The target was a DUF2249 domain-containing protein from Pseudomonadota.

Target sequence: MDADIVIDARGLEPPEPMVRTMAALEQLGDAQKLLVLLPREPYPLYRALEINGFSWQTECRPDGTVEVLIRHQPQ

Starting minibinder sequence: NNSPESIKKEKEMFEELEKILKEAIKTLNAEKLIDKIRELYKKYPDAFKKNIDEVMLLFLLAQMEIQKRKKAQ

Folding the sequences together gives this model.
């Protein structure tokens, strides 16, 4: 996946994966993409993203890593 | 684990979480919200982990509400 900003949140304790993701989204430009690496699918994040005008796509690696690519929704 | 003790700790955690979220939104203090969520995890690690999806959703929604209100000022 092609991304402008990458966060590897694997191995972090709660709430650190979400803290770092939200900080990056605050700074994400309209044409930029954020890639987040996680050890499991982040269902709470999907709810928050949908509400706040972001879209995403999720892919799972064979090793169990969940890749979530996030961007602003088109207007 | 659905023991009476476990359920009591979950109720206590959610009561404390509600206070944390309300105060953070009232004061528009995102940094303090983050610190208080870290403290909540340390205080109730089992209840937090058992309910992680709901706790993280409420945290994320509060954070976004603070950002929205700050932009409107």
């Amino acid at each position: 996946m092609d991304a402008d900003i990458v966060i590897d949140a694997r191995g972090l304790e709660p709430p650190e994966p979400m803290v770092r993701t939200m900080a990056a989204l605050e700074q994400l430009g309209d044409a930029q993409k954020l890639l987040v690496l996680l050890p499991r699918e982040p269902y709470p994040l999907y709810r928050a993203l949908e509400i706040n005008g972001f879209s995403w796509q999720t892919e799972c690696r064979p090793d169990g890593t969940v890749e979530v690519l996030i961007r602003h929704q088109p207007q | 684990n659905n023991s009476p003790e476990s359920i009591k700790k979950e109720k206590e955690m959610f009561e404390e979480l509600e206070k944390i979220l309300k105060e953070a939104i009232k004061t528009l203090n995102a940094e303090k919200l983050i610190d208080k969520i870290r403290e909540l995890y340390k205080k109730y690690p089992d209840a937090f982990k058992k309910n992680i999806d709901e706790v993280m959703l409420l945290f994320l929604l509060a954070q976004m509400e603070i950002q929205k209100r700050k932009k409107a000022q």

All structures and changes in binding described here came from a structure prediction model's assessment of each variant's interface, and none was measured.

The first design made the mutation D53E in the starting binder, which served as the template until a variant outranked it. Asp53, in the binder's third helix, rested against the target's Pro44. The design ranked far worse. Glu53 still touched Pro44, but the binder shifted: its Tyr41 lost a hydrogen bond to target Glu13, and its Arg38 came near the like-charged target Arg20. Since the mutation preserved charge, the longer side chain was the likely difficulty.

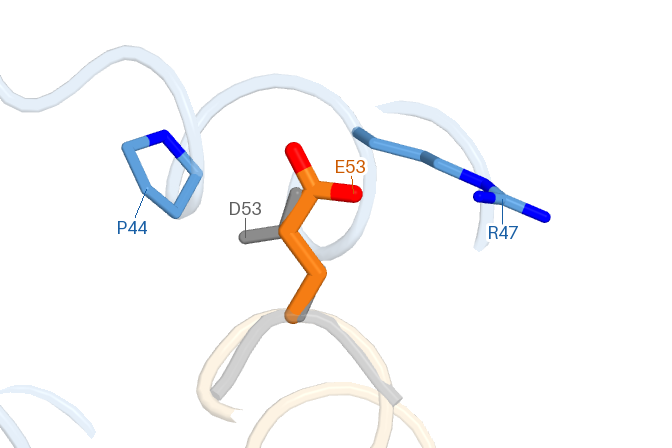
D53E near target Pro44 and Arg47, with the old binder laid onto the new pose, the old side chain in gray, the new in orange and target residues in blue. These views use one predicted model apiece and draw its polar contacts as dashes; a bond that most other predictions lack is treated as absent in the text.

Y41M replaced the second-helix tyrosine that hydrogen-bonded to target Glu13 and lay against both Glu13 and Pro14. Predicted affinity fell sharply, and the model could not place the binder with confidence. Methionine has neither a hydroxyl to offer a carboxylate nor a flat ring to lay on a proline, and either loss may have mattered.

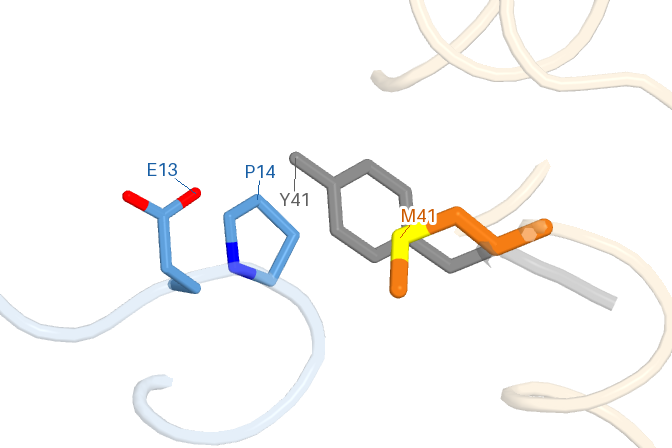
Y41M beside the target's Glu13 and Pro14.

The next design paired F59L with L60Y in the third helix. Phe59 had touched target Val19, while Leu60 sat among the target's Met18, Met22, Pro44, Leu45 and Ala48. By the model, this variant was much less likely to bind, and no reliable pose emerged. Tyrosine may have been too large and polar for that hydrophobic pocket, although its effect could not be separated from the loss of the Phe59 ring.

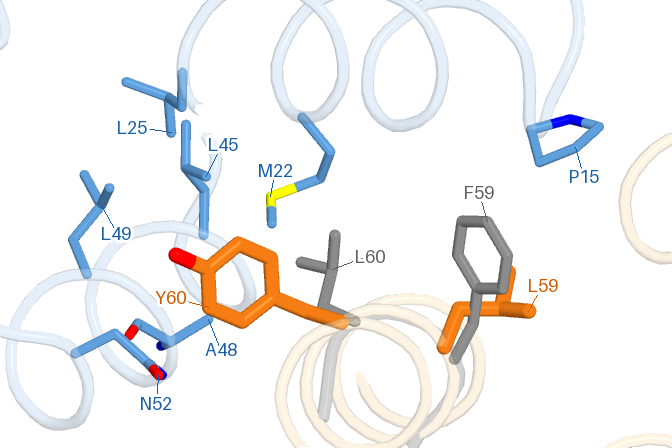
F59L and L60Y, laid onto the template's pose, among target residues including Met22, Leu45 and Ala48.

With I52S, a small polar residue replaced the third-helix isoleucine that leaned on target Pro14. The design ranked far lower. Ser52 only grazed target Arg40, and the binder's Leu60 lost contact with target Pro44. The proline at target position 14 probably needed more nonpolar cover than serine could give.

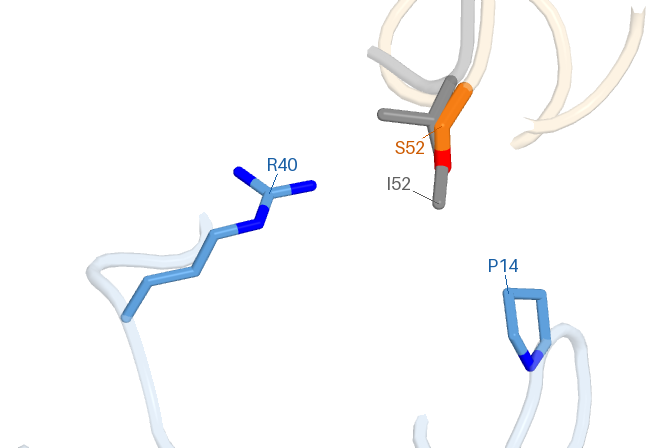
I52S with the target's Pro14 and Arg40.

R38F and M64S were tried together. In the second helix, Arg38 had lain against target Pro15 and formed a salt bridge with Glu16; in the third, Met64 had contacted the target's Met22, Ala48 and Asn52. The pair was predicted to weaken binding greatly, and the binder's placement became uncertain. One mutation removed a charge pair and the other hydrophobic bulk, so either could have been responsible.

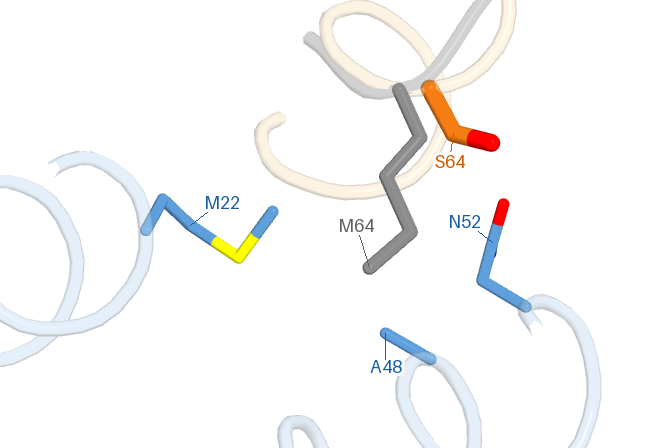
M64S, laid onto the template's pose, near target Met22, Ala48 and Asn52.

R38K changed only the arginine that met target Pro15 and Glu16, keeping its positive charge. This design ranked worse. Lys38 preserved both the proline contact and the salt bridge, but other contacts rearranged, and the binder lost the Tyr41 hydrogen bond to target Glu13 and the Gln63 contact with target Met22. Charge alone seemed insufficient, perhaps because arginine's longer reach and broad tip helped position the helix.

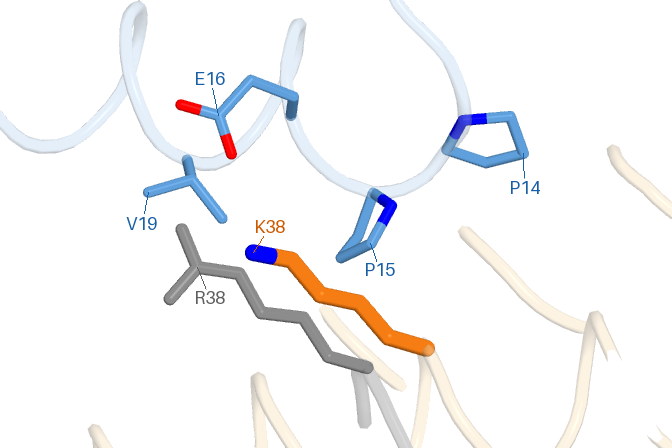
R38K beside the target's Pro14, Pro15, Glu16 and Val19.

Another design combined I34M with P45R. Ile34, in the second helix, had touched target Val19, whereas the binder's Pro45, in the third, had no consistent contact with the target. Predicted affinity rose, and both mutations entered the template. Met34 reached target Ala23 as well as Val19, and Arg45 formed a salt bridge with target Glu13. The binder's Tyr41, Phe59 and Leu61 also picked up contacts. Either wider packing or the new charge pair could have helped, and this design alone could not distinguish them.

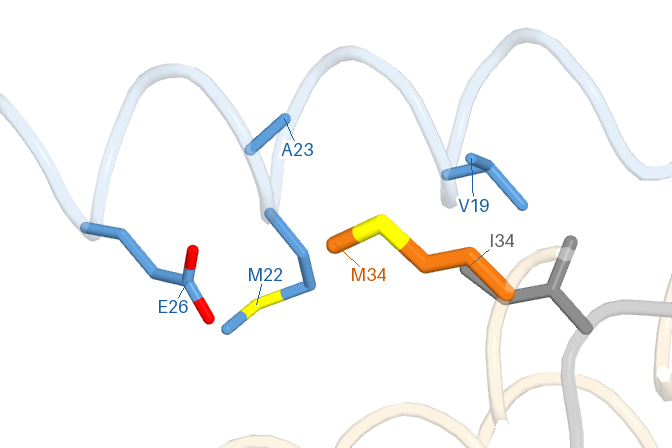
I34M near the target's Val19, Met22, Ala23 and Glu26.

On this template, Q63L put leucine in place of the third-helix glutamine that lay against target Met22. The variant ranked much lower. Leu63 hardly reached Met22, and the binder's Met34, Tyr41 and Phe59 lost their recently added contacts with target Ala23, Pro15 and Met18, respectively. Although leucine is more hydrophobic, its shorter, branched shape apparently fitted less well.

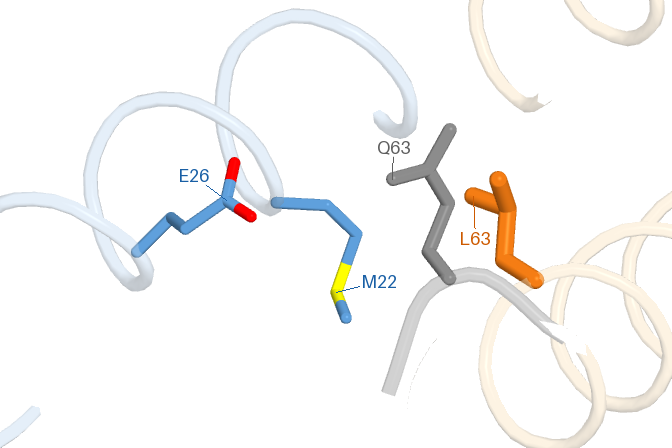
Q63L with the target's Met22 and Glu26.

F59K introduced a charge where the binder's Phe59 now covered target Met18 and Val19. Binding was predicted to weaken severely, and the model found no dependable arrangement for the complex. Burying a lysine against these nonpolar side chains would probably cost it its surrounding water without supplying a partner for its charge.

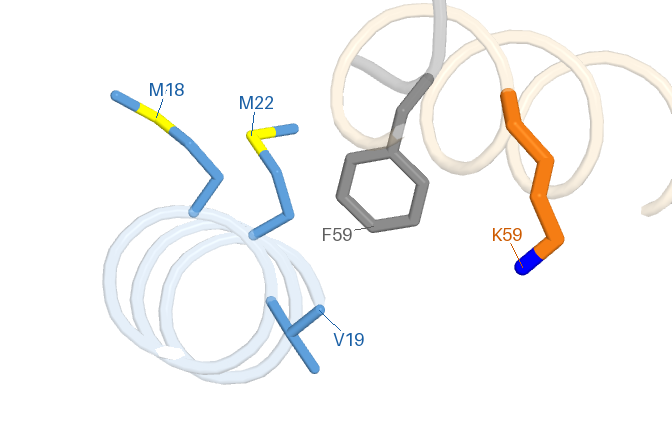
F59K near the target's Met18, Val19 and Met22.

E18G altered the binder's first helix, where Glu18 made no lasting contact with the target. The design ranked higher and became the template. Gly18 made no lasting contact either, so the interface contacts did not explain the gain. Glycine usually destabilizes helices, which made this a result to generalize with caution.

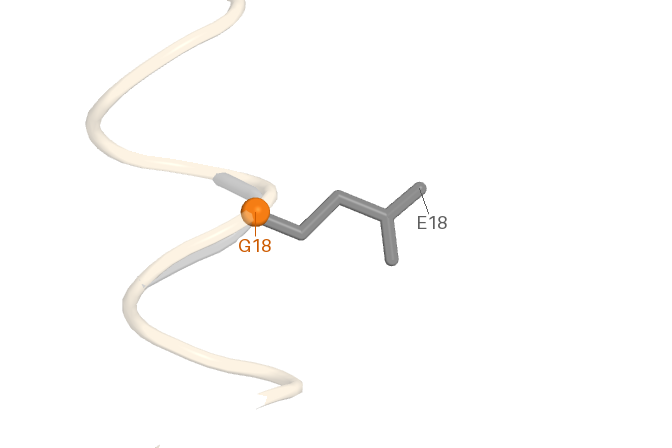
E18G in the binder, with no target residue close enough to be drawn.

Q63L was then tested in the template carrying Gly18, where Gln63 still rested on target Met22. Predicted affinity fell, though less steeply than before. This time Leu63 kept the contact, but the binder's Met34 lost target Met22 and Ala23, and its Tyr41 lost the hydrogen bond to target Glu13. In both backgrounds, leucine seemed to disturb the seating of the second helix.

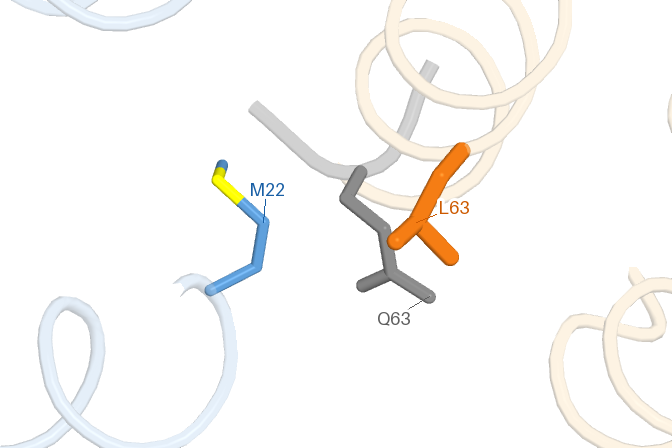
Q63L beside the target's Met22.

M64F placed an aromatic ring where the binder's Met64 touched target Met22, Ala48, Asn52 and, in this template, Phe54. The model judged the variant more likely to bind, and the mutation was carried forward. Phe64 had the same neighbours as the methionine. Its larger, more rigid side chain plausibly filled the space between them more completely.

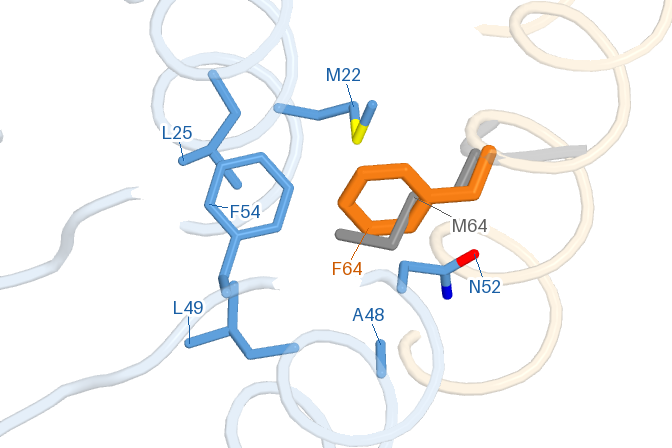
M64F among target residues including Met22, Ala48, Asn52 and Phe54.

M34W and R38I both changed the second helix. Met34 had spanned the target's Val19, Met22 and Ala23, and Arg38 had touched target Pro15 while pairing with Glu16. The design ranked far worse, with no trustworthy pose. Isoleucine could not form the salt bridge and tryptophan may have crowded the target helix, but the share of each remained unknown.

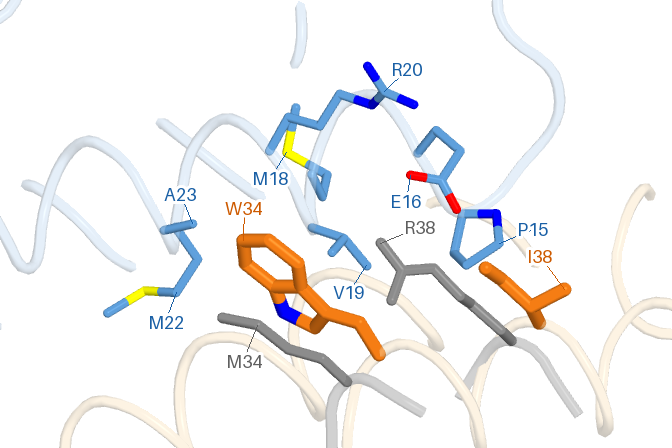
M34W and R38I, laid onto the template's pose, near target residues including Pro15, Glu16, Val19, Met22 and Ala23.

M34I restored the starting residue where methionine lay across target Val19, Met22 and Ala23. The ranking was essentially unchanged, and the template kept Met34. Ile34 touched only Val19, so methionine's extra reach appeared to count for little. This suggested that P45R had supplied most of the earlier joint gain, although the background had since changed.

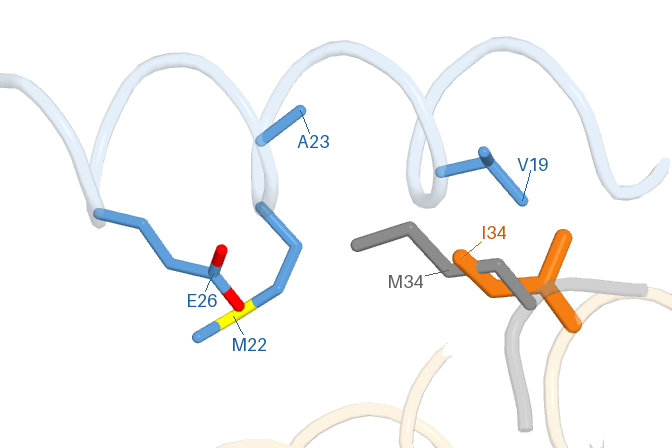
M34I near the target's Val19, Met22, Ala23 and Glu26.

In the third helix, M56I exchanged the methionine that contacted target Pro15 and Met18 for a branched residue. Predicted affinity held about level, and Met56 stayed in the template. Ile56 retained target Met18 and traded Pro15 for Pro44, so one nonpolar contact may have compensated for the other.

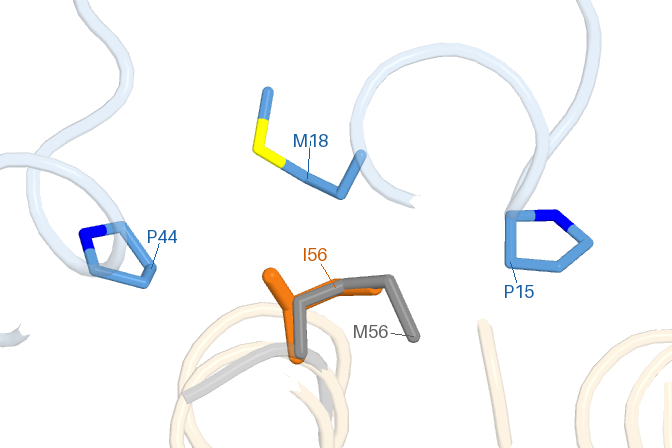
M56I with the target's Pro15, Met18 and Pro44.

Y41S was combined with D53Y. The binder's Tyr41 had hydrogen-bonded to target Glu13 and covered Pro14 and Pro15, while its Asp53 had touched target Pro44. This variant was far less likely to bind, according to the model, which could not settle on a pose. Neither mutation was isolated, but the result agreed with the earlier signs that position 41 needed its tyrosine and position 53 had little spare room.

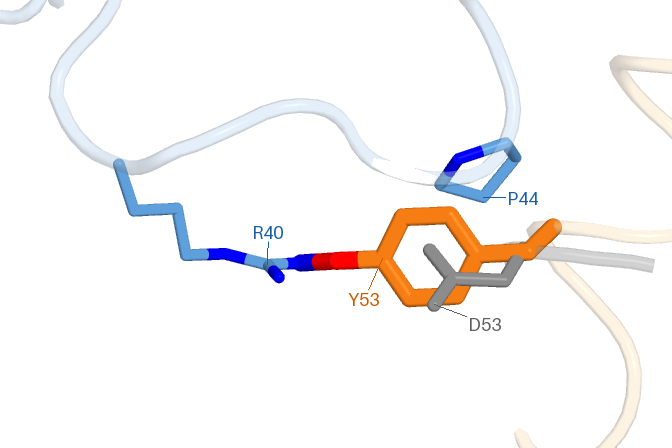
D53Y beside the target's Arg40 and Pro44.

F64L put a smaller hydrophobic residue where the binder's Phe64 met target Met22, Ala48, Asn52 and Phe54. It ranked lower and was not kept. Leu64 reached all the same residues, and the binder's Phe59 and Leu60 even gained contacts. With both methionine and leucine ranking below phenylalanine, the ring's size and shape seemed to matter more than the list of neighbours.

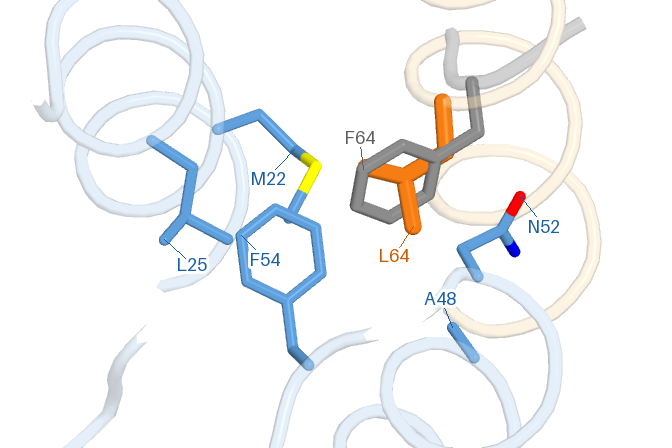
F64L among the target's Met22, Leu25, Ala48, Asn52 and Phe54.

The best design overall carried E18G, I34M, P45R and M64F. It ranked far above the start, and its interface was predicted with confidence.

Final minibinder sequence: NNSPESIKKEKEMFEELGKILKEAIKTLNAEKLMDKIRELYKKYRDAFKKNIDEVMLLFLLAQFEIQKRKKAQ

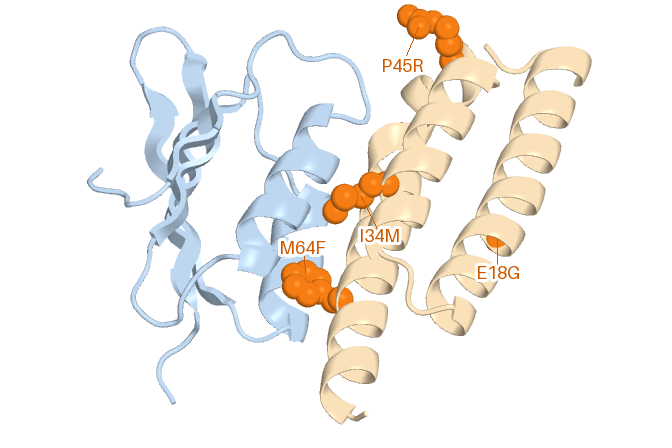
The whole final complex, with the target in pale blue, the binder in pale orange and the side chains that differ from the start as orange spheres.

Taken together, the predictions favored a binder whose second and third helices covered two adjoining parts of the target. At the first, target Glu13 to Glu16, two acidic residues flanked two prolines. The binder covered the prolines with Ile37, Tyr41, Phe48 and Ile52, and met the acids with the Tyr41 hydroxyl and arginines at positions 38 and 45. Lysine was an incomplete substitute at 38.

The second was the largely nonpolar helical surface around the target's Met18, Val19, Met22 and Ala48. Here the predictions favored hydrophobic binder residues, with phenylalanine at 59, leucine at 60 and an aromatic ring at 64. Positions 34 and 56 accepted either methionine or isoleucine. Nearby, the binder did better with a short aspartate at 53 and glutamine at 63, while its Gly18 was favored for no evident reason at the interface.

The mutations to avoid, by the model, were those that removed Tyr41, put a small polar residue at 52 or a positive charge at 59, lengthened Asp53, or placed leucine at 63. Bulky aromatics at 34 and 60 were also suspect, though they were tested only alongside other mutations.